The target is a YwqK family antitoxin, or possibly one domain of it, from a toxin-antitoxin system of Candidatus Binatus sp. The site spans several beta strands and their adjoining loops, where aromatic and other nonpolar side chains lie among charged ones.

Target sequence: MKTVNGQDVKEGPFVIYHDDGSKMLQGEYHDGKQTGEWTRWYDNGQKASVDHYKDGVQDGEHTGWYTDGKIAAIGMYRDGKRDGVWKRWDPQGFKNWEETYKDDKKIS

Starting minibinder, 65 residues: MSEAEEVVLAEVARLAADDDVDVDPTDPDSIRAAVAYLIYNDPDAEPLLAPFRRELRRIIRELER

Structure prediction before any mutation:
């Protein structure tokens, strides 16, 4: 936390926890905006997502998991929008497929 | 409202705004509607929102008092 022009803004490493003390959300702020890598965890300790931010907007890799630890999605964001090839898995892990996005719109 | 709850609400509001849904952070029905909308319409919403499930329920209960 830092004060800029009389206002407190979040700055530097940040973490919040579930009621049981395990991590819920972890990352970094710069000038009050999410920056770099951010990790979210389910309350069972399993990672839920890893995302990347630039000036508070999703930009970079996204990885998402189901609550049992199986992979759910890998893809890229650009300026907060899905962009390029996304790989997806069904919850049982039996099948996977690819979807291609431009500006959050699935084009194949 | 705790710092964790403020951050959780901000996350919901940010995700909803990407879909042009405004969230009234003082209205528990507005929060419920936004979360339901995201879960139904965004294939990637679950790993972004499910970690906050307990906190969201707590926020809603506090607002309904």
């Amino acid at each position: 936390m830092k004060t800029v022009n009389g206002q407190d803004v979040k700055e530097g490493p940040f973490v919040i926890y579930h009621d049981d003390g395990s991590k819920m959300l972890q990352g970094e702020y710069h000038d009050g905006k999410q920056t770099g890598e951010w990790t979210r965890w389910y309350d069972n300790g399993q990672k839920a997502s890893v995302d990347h931010y630039k000036d508070g907007v999703q930009d970079g890799e996204h990885t998402g998991w189901y609550t049992d630890g199986k992979i759910a999605a890998i893809g890229m964001y650009r300026d907060g929008k899905r962009d390029g090839v996304w790989k997806r898995w069904d919850p049982q892990g039996f099948k996977n497929w690819e979807e291609t996005y431009k500006d959050d719109k699935k084009i194949s | 409202m705790s710092e964790a709850e403020e951050v959780v609400l901000a996350e919901v509001a940010r995700l909803a705004a990407d879909d042009d849904v405004d969230v009234d952070p003082t209205d528990p029905d507005s929060i419920r509607a936004a979360v339901a909308y995201l879960i139904y319409n965004d294939p990637d919403a679950e790993p972004l929102l499910a970690p906050f499930r307990r906190e969201l329920r707590r926020i809603i209960r506090e607002l309904e008092r």

The binder meets this surface mainly through helices 1 and 3. Each design mutates the incumbent, the best binder so far, and its mutations carry forward only if it becomes the new incumbent. All structures and binding effects described here are computed, and none has been measured. Residues belong to the binder unless marked as the target's.

## Design 1

Asp42Leu replaces a loop residue that forms a salt bridge with target Arg82, and Leu48Ile reshapes a helix 3 side chain resting on target Arg40. The design scores below the incumbent. Ile48 keeps its partner, but Leu42 finds none, and helix 1 loses hydrogen bonds to target Gln34 and Tyr53. These missing polar interactions are a plausible cause.

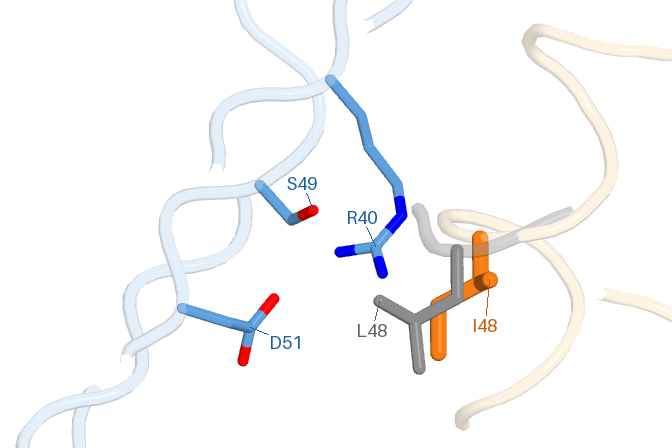
Leu48Ile, with the old side chain in gray, the new one in orange, and target Arg40, Ser49 and Asp51 in blue. Throughout, dashed lines are the polar contacts of just the one model drawn; the discussion ignores those that don't recur across predictions.

## Design 2

Asp44Ala and Ala50Phe both alter helix 3. Asp44 pairs with target Arg82 and Arg88 and touches target Trp86, while Ala50 lies against target Tyr42. Predicted binding is much weaker. Phe50 adds contact with target Thr67, and Arg53 pairs with target Asp43, but Ala44 only grazes the surface. The gains probably cannot repay the loss of an acid serving two arginines.

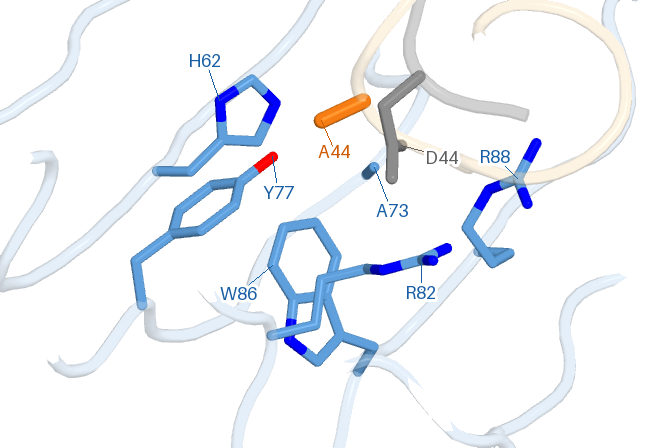
Asp44Ala near target Arg82, Trp86 and Arg88.

## Design 3

This design combines Arg14Gln, Asp44Ser, Ala50Phe and Pro51Ala. Arg14, in helix 1, hydrogen-bonds to target Tyr53. In helix 3, Asp44 holds the two target arginines, Ala50 touches target Tyr42, and Pro51 sits against target Trp41, Tyr42 and Ala48.

The result is far inferior by the score. The binder shifts, Gln14 and Phe50 have no lasting partners, and Ser44 merely brushes target Arg88. Ala51 gains a backbone hydrogen bond to target His18, but removing several anchors together may have unseated the original arrangement.

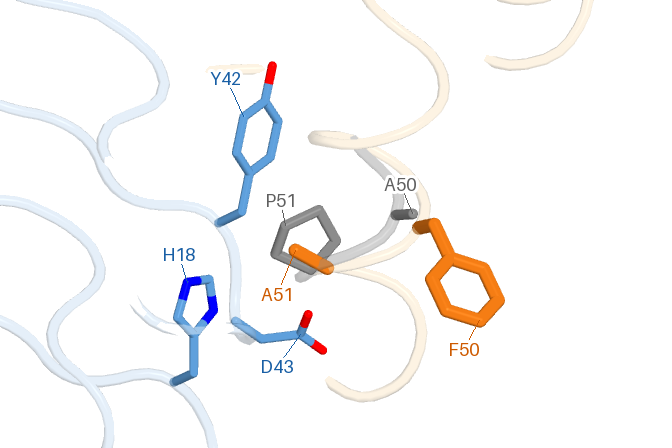
Pro51Ala and Ala50Phe near target His18, Tyr42 and Asp43, with the old binder overlaid on the new pose.

## Design 4

In helix 3, Pro47Ala removes a ring that contacts target Ala48, and Arg58Glu reverses a charge paired with target Asp19. Predicted affinity is far lower. The binder cannot be placed reliably, so there are no new contacts to interpret. Repulsion between Glu58 and target Asp19 is a reasonable guess, though the proline change may also matter.

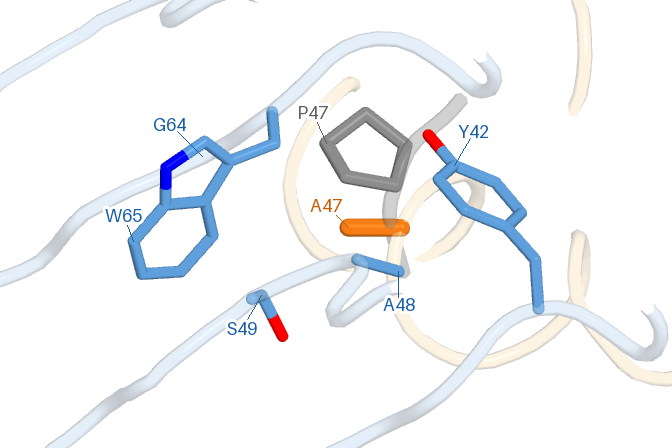
Pro47Ala overlaid on the earlier pose, near target Tyr42, Ala48 and Trp65.

## Design 5

Pro47Arg and Phe52Tyr bring polar groups to helix 3, where Pro47 contacts target Ala48 and Phe52 covers target Met24 and Leu25. The pair scores above the starting design and becomes the incumbent.

Arg47 reaches target Ala72 and hydrogen-bonds to target His62, despite approaching the positive target Arg88. Tyr52 stays on target Met24 and adds a hydrogen bond to target Arg40. Both side chains combine packing with hydrogen bonding, which apparently outweighs some lost helix 1 contacts.

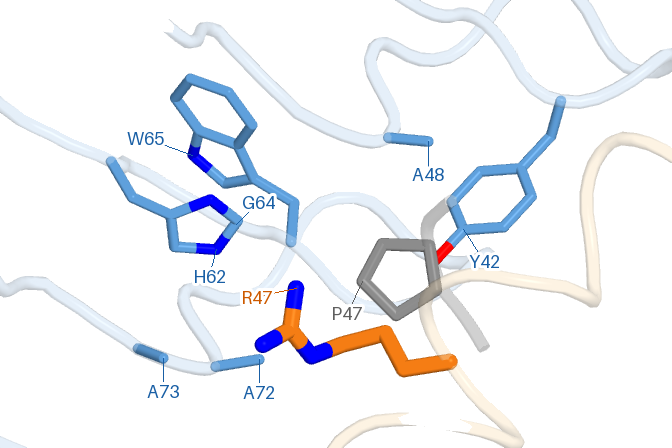
Pro47Arg among target Ala48, His62 and Ala72.

## Design 6

Arg47Pro restores the proline in place of the side chain reaching target His62 and Ala72. Tyr52Leu replaces the residue linking target Met24 and Arg40. Together they are predicted to be severely damaging. Pro47 returns to target Ala48 and Leu52 still touches target Met24, but neither makes the former hydrogen bond. Losing those bonds and the broad aromatic ring probably accounts for the drop.

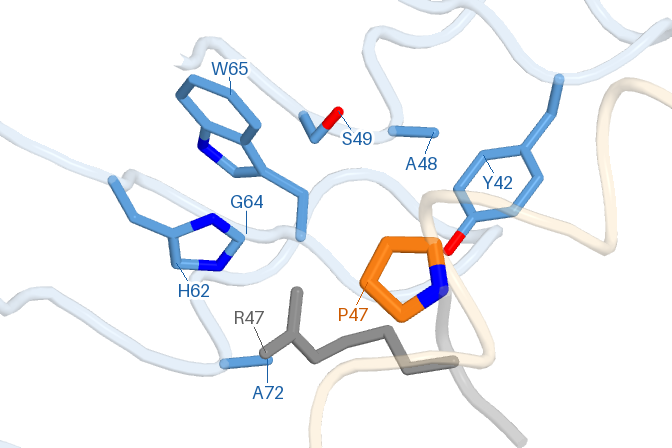
Arg47Pro beside target Ala48, His62 and Ala72.

## Design 7

Leu48Ile and Pro51Val put beta-branched side chains into helix 3. In the incumbent, Leu48 only skims target His62 and Arg82, and Pro51 rests on target Tyr42. Predicted binding is stronger, and this design takes over as incumbent.

Ile48 lies against target Arg40, Val51 touches target Trp41 as well as Tyr42, and Ala4 regains target Ile16. A closer nonpolar fit is the likely reason. Leu48Ile also appears in design 1, so suspicion there now falls more on Asp42Leu, although the backgrounds differ.

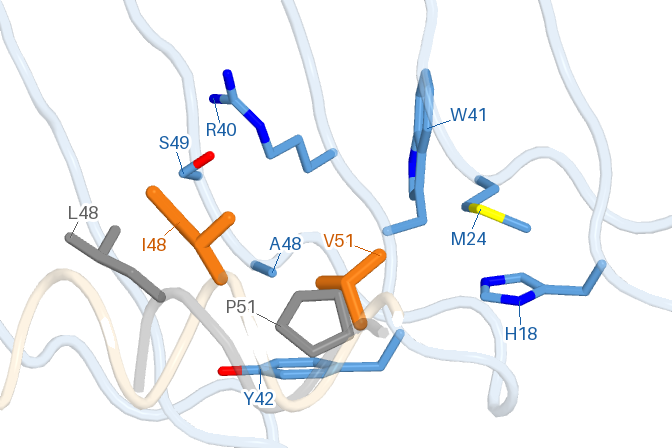
Pro51Val and Leu48Ile with target Arg40, Trp41 and Tyr42.

## Design 8

Val7Asp and Arg47Glu introduce two acids. Val7, in helix 1, leans on target Phe14, and Arg47 lies on target Ala72 near target Arg88. This design scores far below the incumbent. Asp7 gains a salt bridge to target Lys10 but sits against target Phe14 and Ile16, where shielding a charge from water is probably costly. Glu47 makes only glancing contacts, and Glu3 and Ala4 lose their packing.

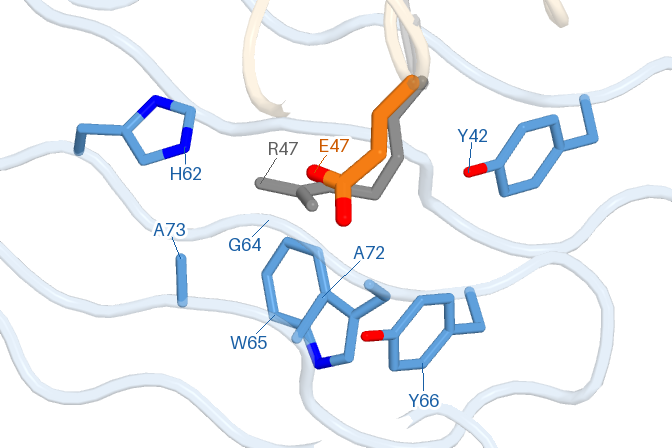
Arg47Glu near target Tyr42, Trp65, Tyr66 and Ala72.

## Design 9

Helix 1 receives Ala4Thr, Ala10Arg and Asp19Asn, and helix 3 receives Glu55Pro. Ala4 touches target Ile16, while Ala10 has no regular partner. Binder Asp19 lies near target Asp104, and Glu55 rests on target Met24 close to the target's own Asp19.

The combination is superior by the score and becomes the incumbent. Thr4 and Pro55 both contact target Met24, and Asn19 has no lasting partner. Relief of two repulsions between acids may outweigh placing Arg10 near target Lys10 and losing the salt bridge from Arg54 to target Asp43. No single mutation can be given the credit.

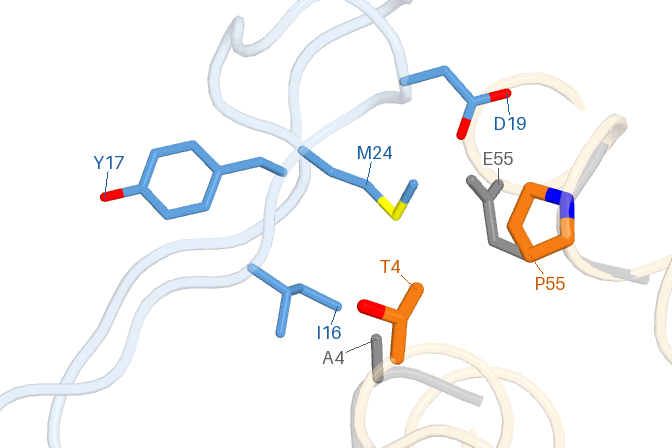
Glu55Pro and Ala4Thr around target Ile16, Asp19 and Met24.

## Design 10

Arg47Trp and Ala50Val add nonpolar bulk where Arg47 meets target Ala72 and Ala50 meets target Tyr42. Predicted affinity is lower. Yet Trp47 spreads over a broad patch, including target Tyr42, Ala48 and Ala72, and hydrogen-bonds to target His62, while Val50 keeps its partner. The contacts do not explain the result, and a fuller-looking interface need not score better.

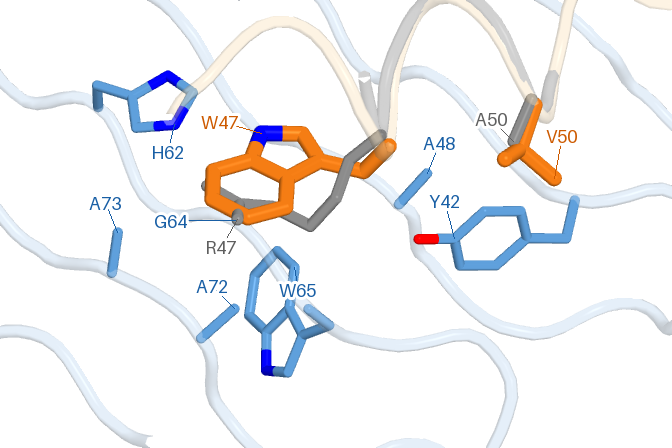
Arg47Trp and Ala50Val with target Tyr42, Ala48, His62 and Ala72.

## Design 11

The mutations are Thr4Ser, Val8Leu, Asp42Trp and Ile48Glu. In helix 1, Thr4 contacts target Met24 and Val8 brushes it. Asp42 pairs with target Arg82, and Ile48 lies along target Arg40.

Predicted binding is far weaker. Ser4 and Leu8 touch target Ile16, Trp42 rests on target Arg82, and Glu48 forms a salt bridge with target Arg40, while Ala50 loses target Tyr42. The new charge pair may not repay both the lost one and the cost of partly burying a glutamate.

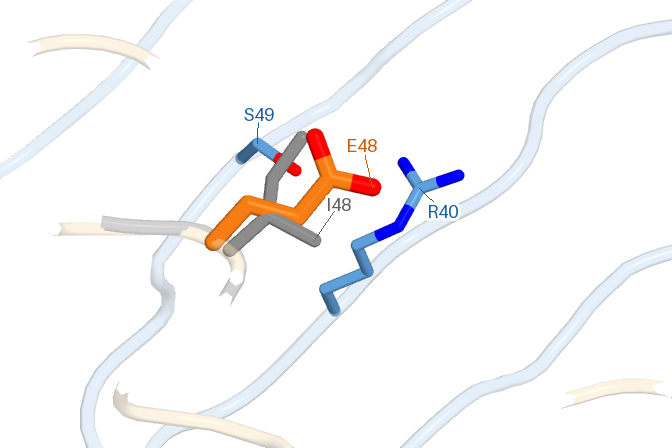
Ile48Glu beside target Arg40 and Ser49.

## Design 12

Glu11Phe in helix 1 joins Val51Ile, Arg54His and Arg58Leu in helix 3. Glu11 and Arg58 form salt bridges with target Arg40 and Asp19, respectively. Val51 contacts target Trp41 and Tyr42, and Arg54 only grazes target Asp19 and Asp43.

The set is predicted to be highly damaging. Phe11 lies on target Arg40, Ile51 packs more widely, His54 hydrogen-bonds to target Asp19, and Leu58 loses touch. These contacts seem a poor exchange for two salt bridges.

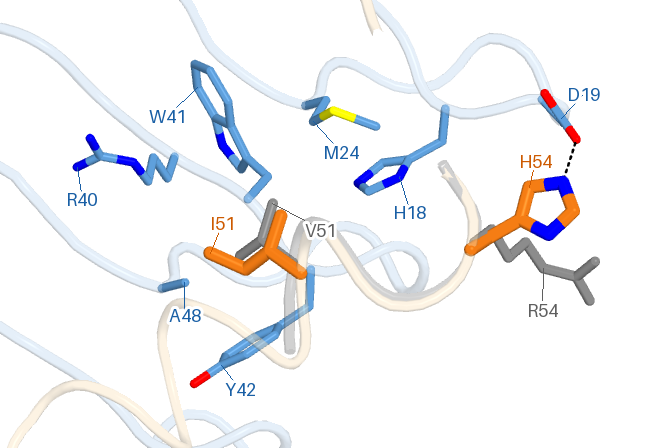
Val51Ile and Arg54His near target Asp19, Arg40, Trp41 and Tyr42.

## Design 13

Asp42Ile replaces the loop acid facing target Arg82, and Ala50Val enlarges the residue on target Tyr42. The design is inferior by the score. Val50 keeps that contact, whereas Ile42 has no stable partner. As in design 1, the missing salt bridge is a likely cause, but Ala50Val is shared with design 10 and could carry its own cost.

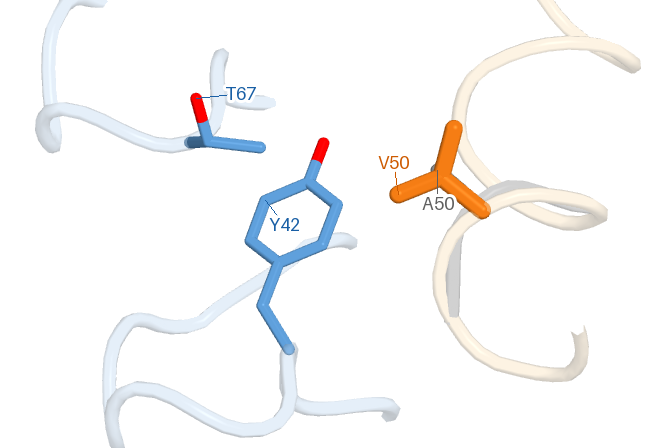
Ala50Val next to target Tyr42 and Thr67.

## Design 14

Glu11Ser, Arg14Phe, Arg47Phe and Ile48Asp mostly alter the surroundings of target Arg40, which pairs with Glu11, lies near Arg14 and supports Ile48. Arg47 contacts target Ala72.

Predicted affinity is much lower. Ser11 and Phe14 make no persistent contacts, Phe47 lies on target Tyr66 and Ala72, and Asp48 touches target Arg40 without forming a salt bridge. The binder plausibly suffers both from losing a charge pair and from putting an acid at a packing position.

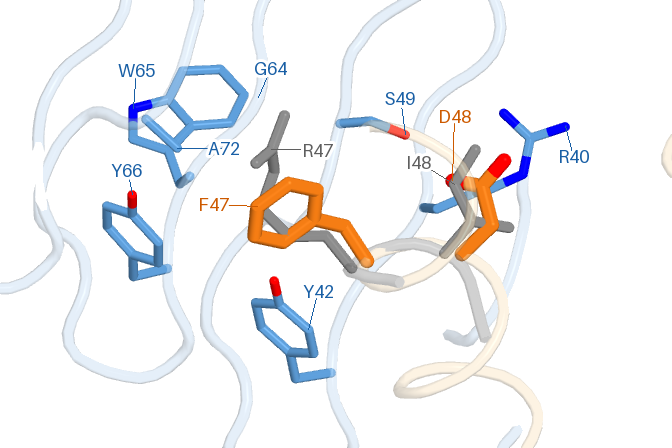
Arg47Phe and Ile48Asp with target Arg40, Tyr66 and Ala72.

## Design 15

Glu6Arg reverses a helix 1 charge with no regular target partner, and Arg54Lys changes a residue that skims target Asp19 and Asp43. Both together are predicted to be tolerated, with no clear gain, so the incumbent stays. Arg6 remains free, and Lys54 pairs with target Asp43. That bridge may be worth little because water competes for both charges.

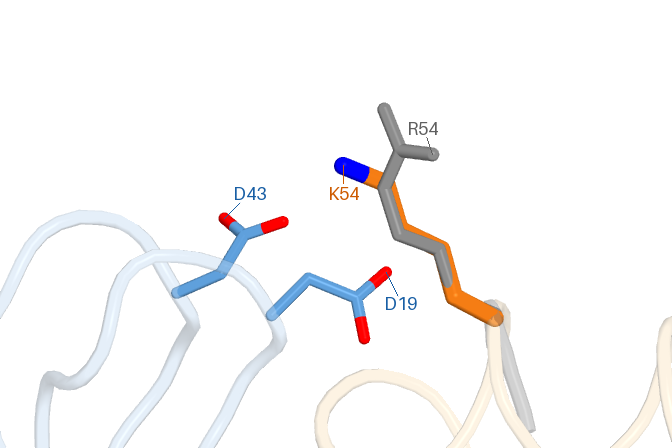
Arg54Lys near target Asp19 and Asp43.

## Design 16

Here Glu3Lys, Asp42Gly, Asp44Gly and Pro55Met come together. Glu3, in helix 1, touches target Phe14, and Pro55 touches target Met24. Both aspartates pair with target Arg82, and Asp44 also with target Arg88.

The design scores far below the incumbent, and no dependable bound arrangement emerges. Removing both acids probably takes away an anchor, and two glycines may also loosen the loop and the start of helix 3.

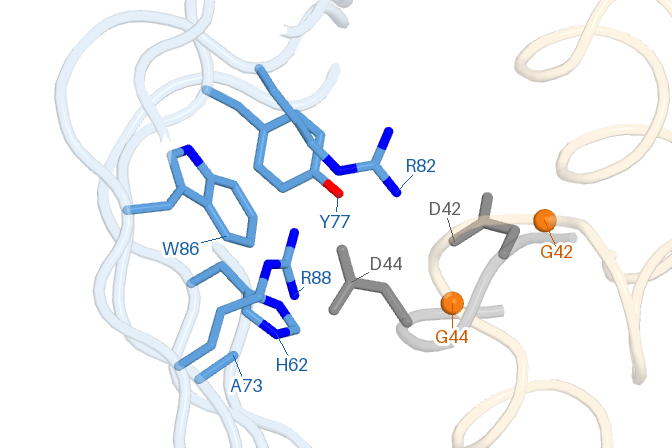
Asp44Gly and Asp42Gly overlaid on the earlier pose, near target Arg82, Trp86 and Arg88.

## Design 17

Arg10Glu, Val12Ile and Arg14Ala alter helix 1, and Tyr40Arg alters helix 2. Arg10 and Arg14 sit near like charges, target Lys10 and Arg40 respectively, while Val12 and Tyr40 do not engage the target. Predicted binding is essentially unchanged, and the incumbent remains. None of the new side chains makes a lasting contact, which suggests that the repulsions removed are mild.

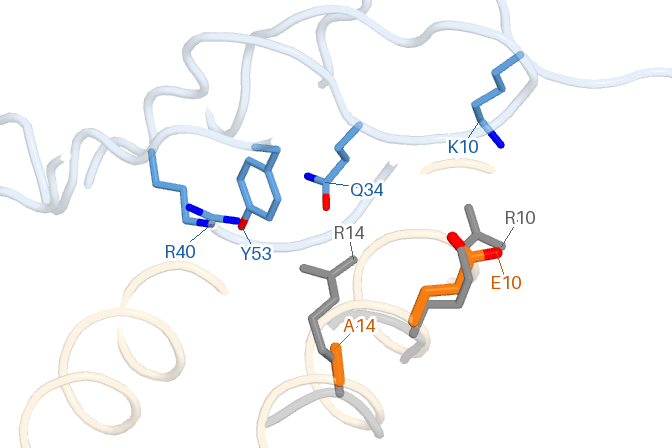
Arg14Ala and Arg10Glu with target Lys10, Gln34, Arg40 and Tyr53.

## Design 18

Glu46Ala and Arg61Glu change two helix 3 residues without regular target partners. The design scores about level with the incumbent and is not carried forward. Neither replacement engages the target, which probably explains the outcome. Arg54 regains its salt bridge to target Asp43 without evident benefit.

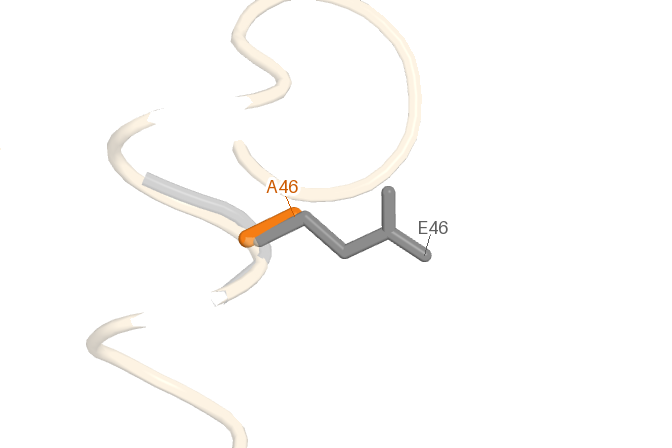
Glu46Ala, with no target residue close enough to be drawn.

## Design 19

Asp18Arg reverses a helix 1 charge that just reaches target Asp104, and Ala50Tyr adds a ring where alanine meets target Tyr42. Predicted affinity is about the same, leaving the incumbent in place. Arg18 contacts target Asp104 and hydrogen-bonds to target Tyr77, while Tyr50 covers target Tyr42 and Thr67. Repulsion between Arg18 and nearby target Arg82 may offset these gains.

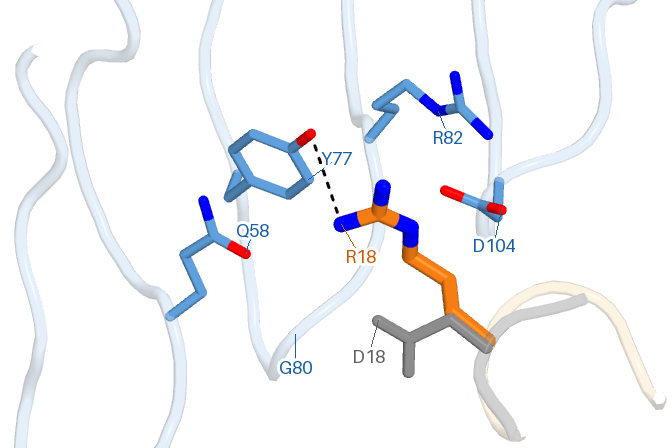
Asp18Arg near target Tyr77, Arg82 and Asp104.

## What the target wants

The best binder overall is design 9, which scores far above the start. It carries Pro47Arg and Phe52Tyr from design 5, Leu48Ile and Pro51Val from design 7, and its own Ala4Thr, Ala10Arg, Asp19Asn and Glu55Pro.

Final sequence: MSETEEVVLREVARLAADNDVDVDPTDPDSIRAAVAYLIYNDPDAERILAVYRRPLRRIIRELER

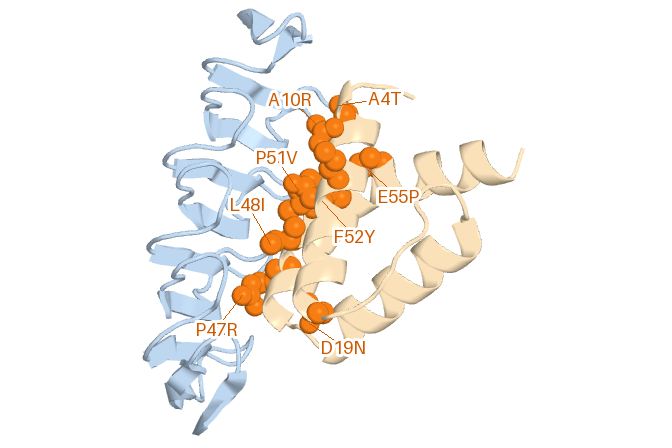
The final complex, with the target in pale blue, the binder in pale orange, and side chains that differ from the start as orange spheres.

The final interface is modelled with confidence, and the predictions favor a packed center supported by complementary charges. In helix 3, that means branched nonpolar Ile48 and Val51 against target Arg40, Trp41 and Tyr42, with a long Arg47 reaching target Ala72. Tyr52 supplies a ring for target Met24 and a hydrogen bond for target Arg40. Uncharged Thr4 and Pro55 also meet target Met24, while nonpolar Val7 covers target Phe14 and Ile16.

Around this center, the favored binder keeps acids at positions 11, 42 and 44 for target Arg40, Arg82 and Arg88, and arginines at 53 and 58 for target Asp43 and Asp19. Positions 6, 10, 12, 14, 18, 40, 46 and 61 appear more permissive, as do lysine at 54 and tyrosine at 50.

The predictions argue against giving up the salt bridges at 11, 42, 44 or 58, even for extra packing. They also disfavor designs with acids at 7, 47 or 48, an aromatic ring at 47, or leucine at 52. Because every design changes several residues at once, each of these preferences is an inference from combinations.